User: A tryptophan, bulky and aromatic, sits on a strand at this site on the target, a signal transducing protein from Eubacteriales. How does a nanobody meet it?

Target: MINHFGWSSLTCVYTTDDKNRIQETLYENNIPFKLSVKDLSIKNTFDLPYAGIGTNKLKLSYTFYVKKKDIEFALHLIK

Starting nanobody: QVQLQESGGGLVQAGGSLRLSCAASERLDNYQDVGWFRQAPGREREFLAQIDWSTGTTYYAESVKDRTTISRDNAKNTVYLEMNNLNADDTGIYFCAATDAYVRGRAEYYDYWGQGTQVTVSS

Computed backbone of the complex, before any changes:
Amino acid sequence: MINHFGWSSLTCVYTTDDKNRIQETLYENNIPFKLSVKDLSIKNTFDLPYAGIGTNKLKLSYTFYVKKKDIEFALHLIK
Amino acid sequence: QVQLQESGGGLVQAGGSLRLSCAASERLDNYQDVGWFRQAPGREREFLAQIDWSTGTTYYAESVKDRTTISRDNAKNTVYLEMNNLNADDTGIYFCAATDAYVRGRAEYYDYWGQGTQVTVSS
């Protein structure tokens, strides 16, 4: 999941629901893919005052990669 | 680059079970799926099962799913294959393989392969 050399970025989403939907769509259509997860959470100490309110939730991005030959088809499927 | 070593092969009676191990020479946390394949003499490699290393989610070939279990032990960097109710058609070389892509039984997307372990089923 950390080496996507030779793969092209397909899309980036920010919720688990979107990630699961796209993952299942790619699986159902037999499209090989890679998934990169990045932590976008704000890490400075100024964020500590928000801990009790739930506004300092874990923020993740999910980037899907597919082979170049599959990009056009995959984009069509995940609209 | 990971090196994979299968073990647990050998002679097994028809109706019996096999339990194979695949030990990795380095950490598997950089890989997505680990899978098992087999090859009978004169035939192409056949997908059996794969496991998502991070989640433990499994996927099985339809032909063997009712008698096959893939599992993993993250701490030991090891993947296991158990298959029950063996018959002569199960004879062959069993291979472990790893990939960093999400695939479903597509051998061409598995980049790292073990040397294989022979399983022979006798009556």

Expert: Through its CDR3 loop. Numbering sequentially along each chain, the binder's Ala101 and Tyr109 rest against that tryptophan, the target's Trp7, and Asp100 forms a salt bridge with the target's Lys34. The binder's Tyr102 lies against the target's Tyr27, Phe33 and Leu35, with a backbone-to-backbone hydrogen bond to Phe33. Every structure and binding outcome here is computed rather than measured.

User: In the first round, how do D100R and R106L affect affinity?

Expert: Predicted affinity decreases, with no reliable binding pose. Arginine replaces the acid paired with the target's Lys34, probably turning attraction into repulsion, and leucine cannot reproduce Arg106's hydrogen bonds to the target's Asn30. The starting sequence remains the working design.

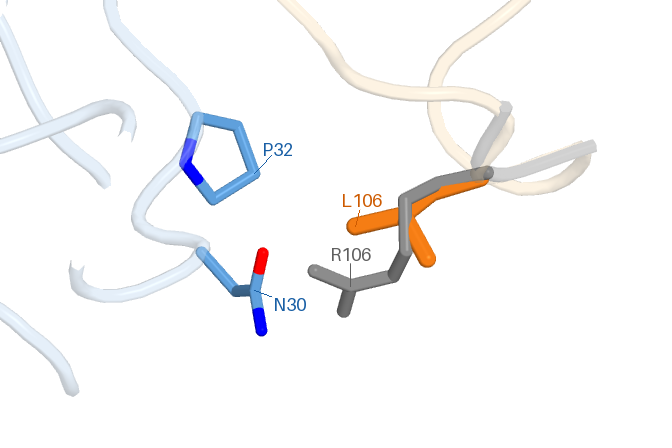
R106L near Asn30 and Pro32, with the old side chain gray, the new one orange and target residues blue. Only one of the repeated predictions is pictured each time, with dashes for its possible hydrogen bonds; the description keeps to bonds found in a majority of the models.

User: What is the expected effect of A101E, Y102L and R106Y?

Expert: Binding is expected to diminish sharply. No convincing pose emerges, so any explanation is inference. Glutamate may crowd Ala101's place beside the target's Trp7 and Lys34, while the other mutations remove Tyr102's ring and Arg106's hydrogen-bonding group.

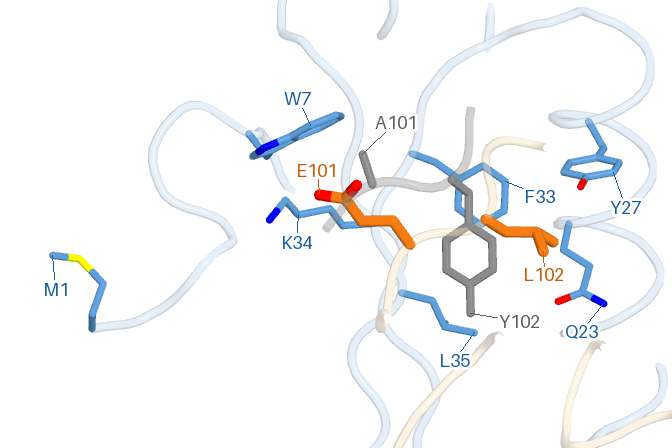
Y102L and A101E with the target's Trp7, Tyr27, Phe33 and Lys34.

User: Do Y102A and Y109P strengthen, weaken or preserve binding?

Expert: They weaken it greatly, by this estimate, leaving the pose uncertain. Alanine is probably too short to cover the target's Tyr27 and Leu35. Proline constrains the loop and removes the ring that lay against the target's Trp7, Pro32 and Lys67.

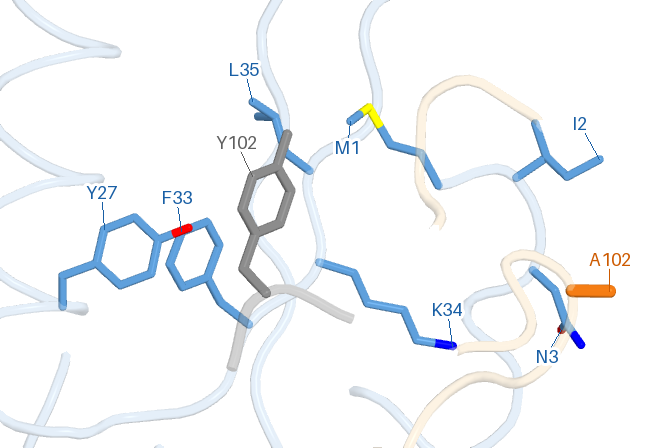
Y102A, overlaid on the earlier pose, with the target's Tyr27, Phe33 and Leu35.

User: Is the D100N, Y102E, R104L variant worse than the working design?

Expert: Yes, far worse in the prediction, with no dependable pose. Asparagine lacks the charge to pair with the target's Lys34, and glutamate brings an acid to a largely nonpolar patch. The binder's Arg104 only grazes the target's Tyr27 beforehand.

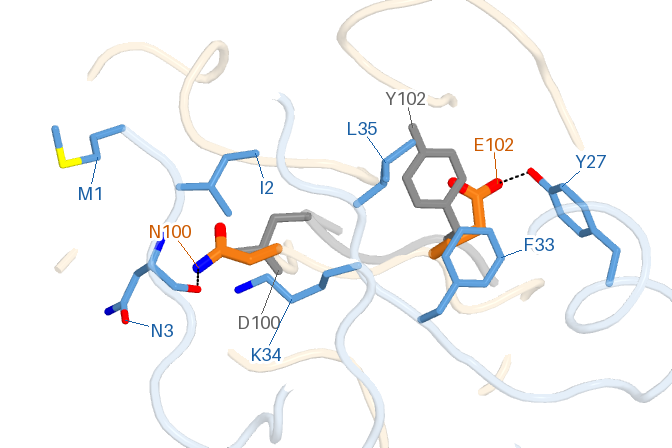
Y102E and D100N with the target's Tyr27, Phe33, Lys34 and Leu35.

User: How does affinity respond to Y102N and Y109T?

Expert: Computed affinity falls steeply, and the binder finds no clear placement. Both tyrosines give way to small polar residues, which probably cover much less of the target around Tyr27 and Trp7.

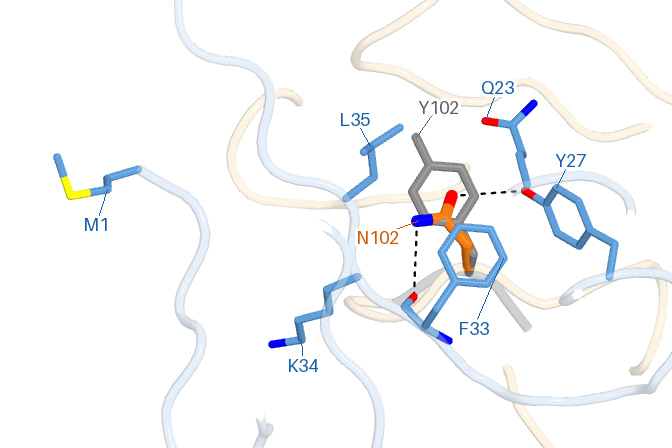
Y102N with the target's Tyr27, Phe33 and Leu35.

User: What should I expect from A101D and R106I?

Expert: Much weaker predicted binding, without a trustworthy pose. Aspartate might seem suited to the target's Lys34, but it replaces a methyl group nestled against that lysine and Trp7, where shedding water could be costly. Isoleucine also forfeits the hydrogen bonds to the target's Asn30.

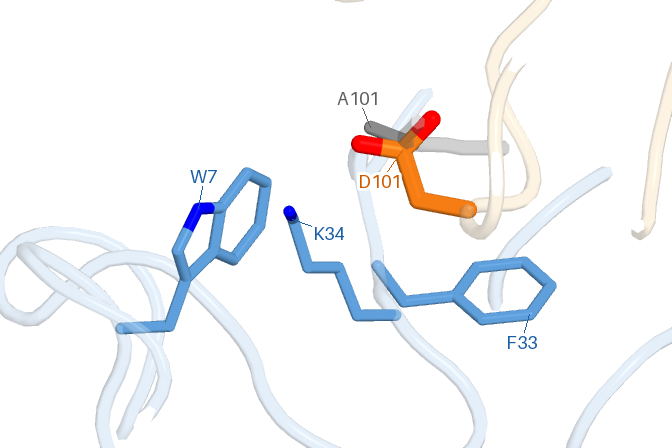
A101D with the target's Trp7, Phe33 and Lys34.

User: What is your best estimate for Y102F with V103H?

Expert: Binding weakens, by this estimate, and the pose is unresolved. Phenylalanine keeps the ring and loses only the hydroxyl. Histidine puts a larger, polar group where Val103 brushes the target's Tyr27 and Pro32. Either could be responsible.

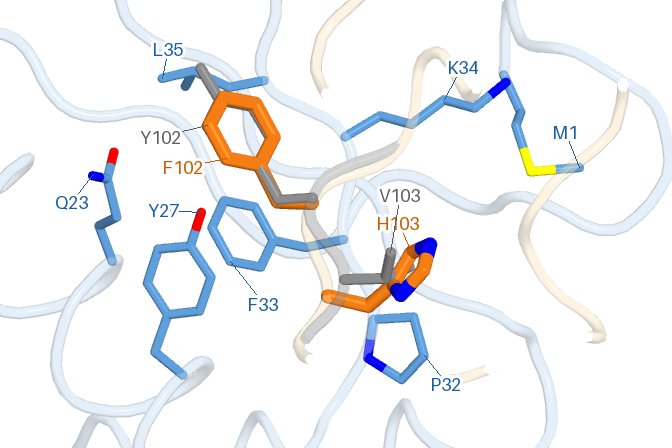
Y102F and V103H with the target's Tyr27, Pro32 and Phe33.

User: Is the Y102D, Y109R variant worse?

Expert: Yes, it is predicted to be much worse, with no settled pose. Aspartate offers little surface to the target's Tyr27 and Leu35, and arginine may be repelled by the target's Lys67, which Tyr109 touched.

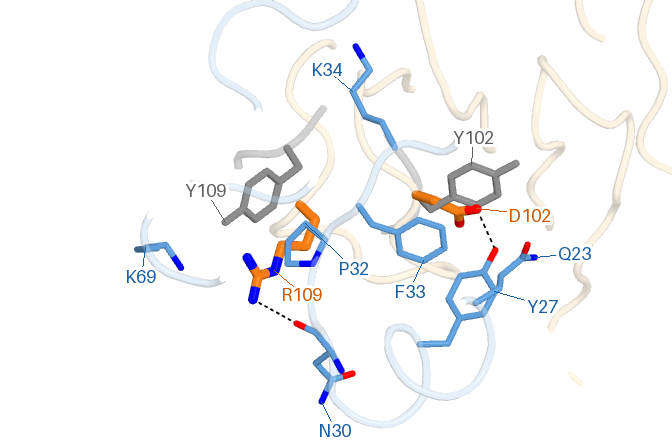
Y102D and Y109R with the target's Tyr27, Pro32 and Phe33.

User: What do Y31N, T99V and Y109L do to affinity?

Expert: Predicted affinity increases, and this becomes the working design. In CDR1, Tyr31 had no steady contact, whereas Asn31 lies against the target's Lys34 and hydrogen-bonds to the backbone of Leu35. Leu109 rests on the target's Asn30 in place of Tyr109's partners. Position 99 makes no lasting contact either way.

The loop appears to resettle. Val103 now sits against the target's Pro32 and Arg104 forms a salt bridge with its Glu24, while Asp100's salt bridge and Ala101's contact with Lys34 disappear. No single mutation can take the credit.

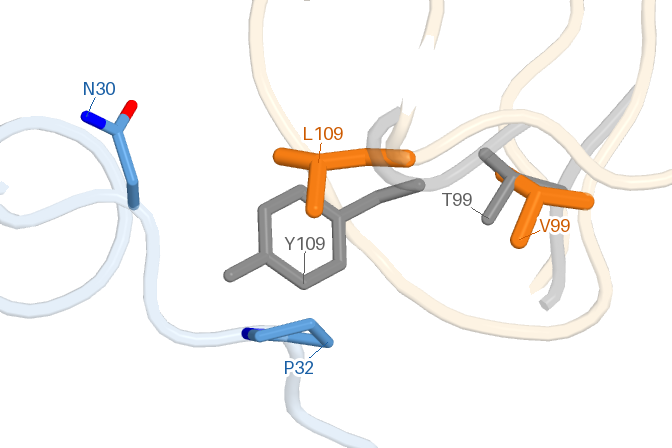
Y109L and T99V with the target's Asn30 and Pro32, the old binder overlaid on the new pose.

User: What is expected of N31Y and T55S?

Expert: They are expected to diminish binding greatly, and no reliable pose remains. Restoring tyrosine removes the asparagine that reached the target's Lys34 and Leu35. That seems the likelier cause, since Thr55 in CDR2 has no steady contact, but the mutations are not separated.

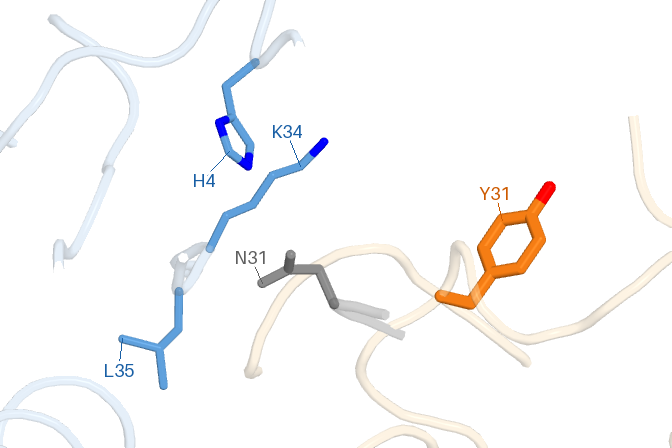
N31Y, overlaid on the earlier pose, with the target's Lys34 and Leu35.

User: Do Y102R and R106N strengthen, weaken or preserve binding?

Expert: They strengthen it, by this estimate, and both carry forward. Arg102 keeps tyrosine's contacts with the target's Tyr27, Phe33 and Leu35, including the backbone hydrogen bond. Its long chain and flat, charged tip can plausibly stand in for a ring, particularly against aromatics. Arg106 was by now simply resting on the target's Asn30, which Asn106 only skims. The contacts alone don't explain the gain.

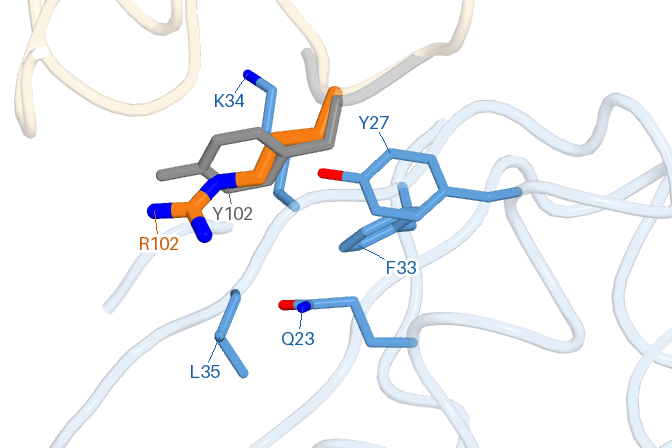
Y102R with the target's Tyr27, Phe33 and Leu35.

User: Is the R102Y, R104T variant worse than the working design?

Expert: Yes, far worse as modelled, with no credible pose. Tyrosine served at 102 in earlier working designs, so suspicion falls more on Thr104. It cannot form Arg104's salt bridge with the target's Glu24 and probably falls short of Tyr27.

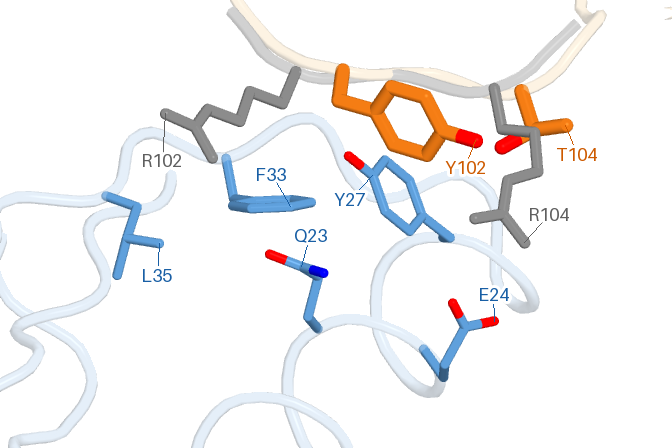
R102Y and R104T, overlaid on the earlier pose, with the target's Glu24, Tyr27 and Phe33.

User: How do D100W and V103T affect affinity?

Expert: Predicted affinity drops sharply, and the placement becomes uncertain. Asp100 only brushes the target's Trp7 and Lys34 at this stage, but tryptophan may be too bulky there. Threonine keeps valine's shape while bringing a hydroxyl to the target's nonpolar Pro32.

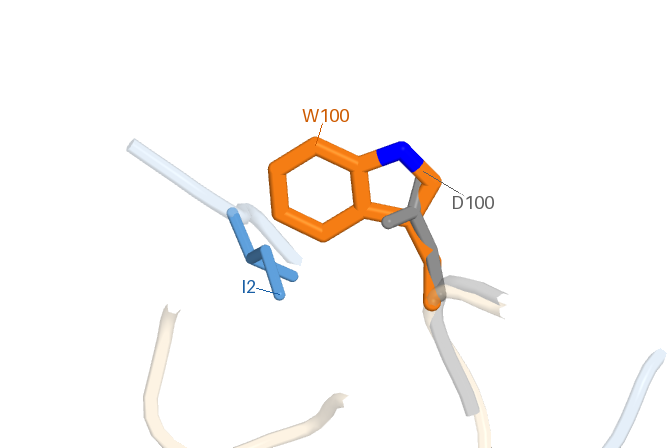
D100W with the target's Ile2.

User: What is the expected effect of R102D, N106S and L109E?

Expert: A large expected loss of binding, with no clear pose. Acids replace Arg102, which spans the target's Tyr27, Phe33 and Leu35, and Leu109, which now touches its Asn30 and Pro32. Both probably suit those surfaces poorly. Asn106 has little contact to lose.

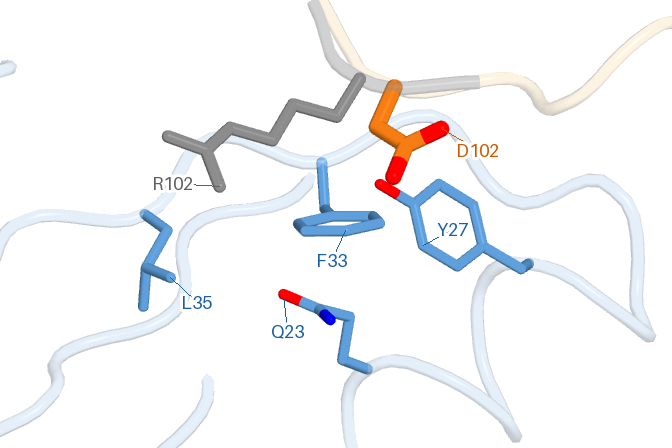
R102D, overlaid on the earlier pose, with the target's Tyr27, Phe33 and Leu35.

User: What is your estimate for Q32N and D33A?

Expert: Binding strengthens, by this estimate, and the pair joins the working design. Neither CDR1 position touches the target steadily, before or after, so contacts don't explain it. A change in loop shape or the loss of a negative charge might help indirectly.

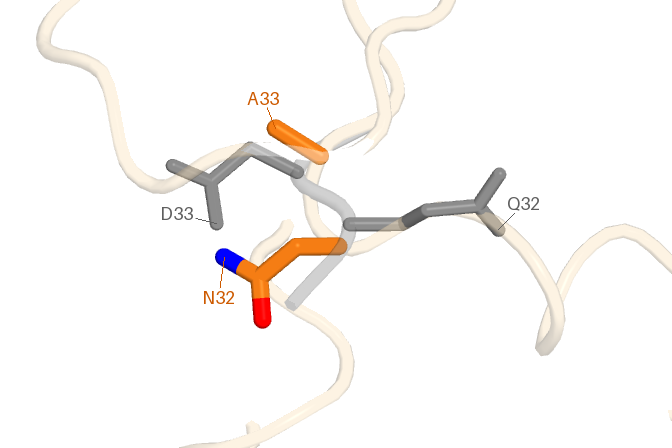
D33A and Q32N, with no target residue close enough to be drawn.

User: Is the V103D, R104S variant worse?

Expert: Yes, much worse by prediction, and it lacks a dependable pose. Aspartate puts a charge where valine met the target's Pro32, and serine gives up the salt bridge to its Glu24 and probably the contact with Tyr27.

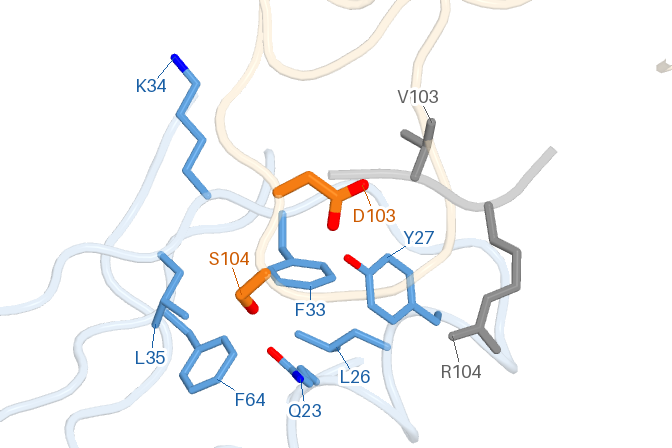
R104S and V103D, overlaid on the earlier pose, with the target's Tyr27, Phe33 and Leu35.

User: What happens to affinity with R102G and Y112F?

Expert: Computed affinity decreases greatly. Gly102 still makes the backbone hydrogen bond to the target's Phe33, but the packing against Tyr27, Phe33 and Leu35 is gone. Position 112 has no steady contact with either residue, which suggests that the hydrogen bond needs a substantial side chain at 102 alongside it.

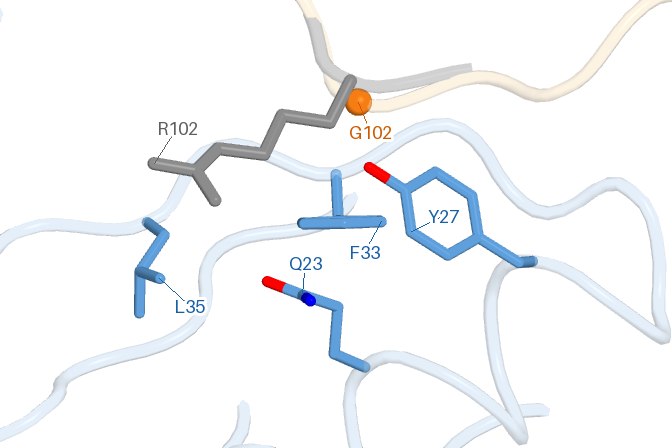
R102G with the target's Tyr27, Phe33 and Leu35.

User: What should I expect from R102P, V103A and R104M?

Expert: Binding is expected to diminish markedly, with no convincing pose. Proline has no backbone NH to donate and lacks arginine's reach. Alanine offers the target's Pro32 less surface, and methionine, though long, has no charge for its Glu24.

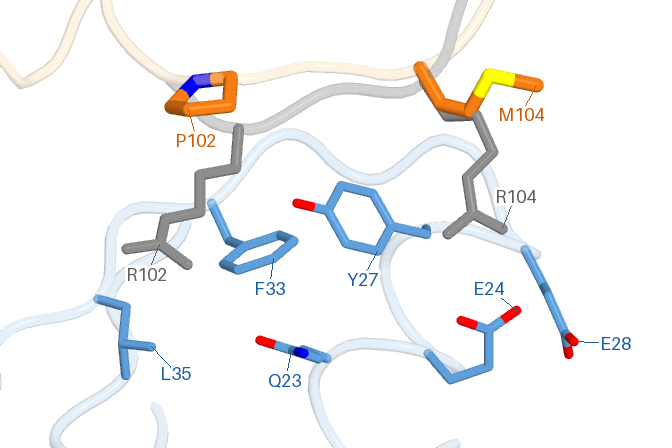
R102P and R104M, overlaid on the earlier pose, with the target's Glu24, Tyr27 and Phe33.

User: Do R104H and Y112R strengthen, weaken or preserve binding?

Expert: They weaken it greatly, by this estimate, leaving the pose unresolved. Histidine is shorter than arginine and mostly neutral, so it is probably a poor partner for the target's Glu24. Tyr112 makes no steady contact, though replacing it could disturb the loop.

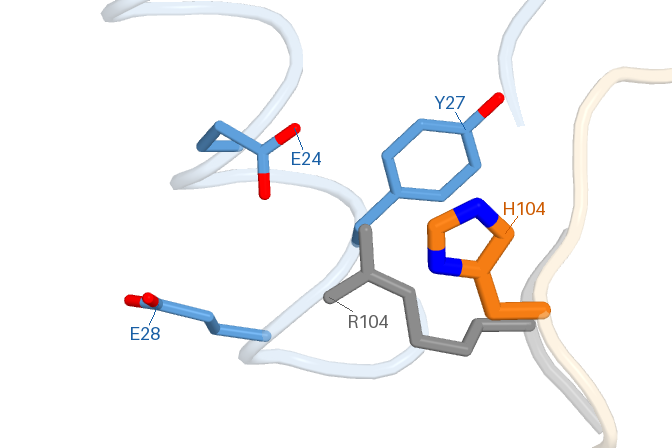
R104H with the target's Glu24, Tyr27 and Glu28.

User: Which design comes out best overall?

Expert: The one carrying Y31N, Q32N, D33A, T99V, Y102R, R106N and Y109L. It is predicted to bind far better than the start, with moderate confidence in the interface.

Final nanobody: QVQLQESGGGLVQAGGSLRLSCAASERLDNNNAVGWFRQAPGREREFLAQIDWSTGTTYYAESVKDRTTISRDNAKNTVYLEMNNLNADDTGIYFCAAVDARVRGNAELYDYWGQGTQVTVSS

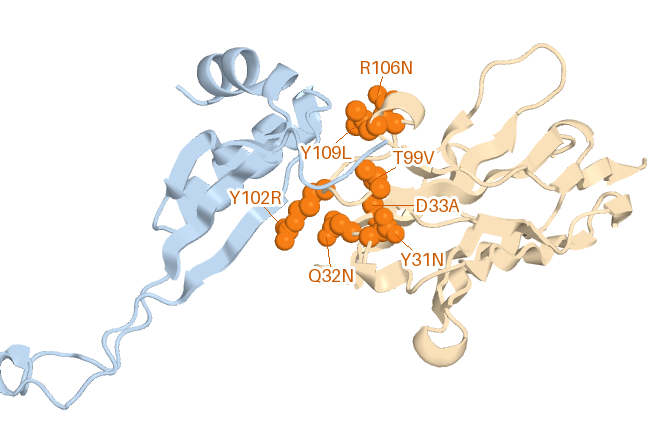
The final complex, with the target pale blue, the binder pale orange and side chains that differ from the start as orange spheres.

User: What does this target want from a binder?

Expert: The predictions favor a CDR3 lying across the target's Tyr27 and the stretch from Asn30 to Leu35. At binder position 102 they favor a long or broad side chain, arginine in the best design, covering Tyr27, Phe33 and Leu35 while the backbone bonds to Phe33.

Salt bridges flank it: the binder's Arg104 pairs with the target's Glu24, and Asp100 pairs again with Lys34 in the final model. Nonpolar residues complete the interface, with a small Ala101 against the target's Trp7 and Pro32, Val103 on Pro32, and Leu109 on Asn30 and Pro32. Asparagine at 31 also appears favored, although its contacts do not persist in the final model.

The predictions argue against small residues or proline at 102, acids at 101 to 103 or 109, and losing Arg104 or Asp100. Because the mutations come in groups, each of these preferences remains an inference.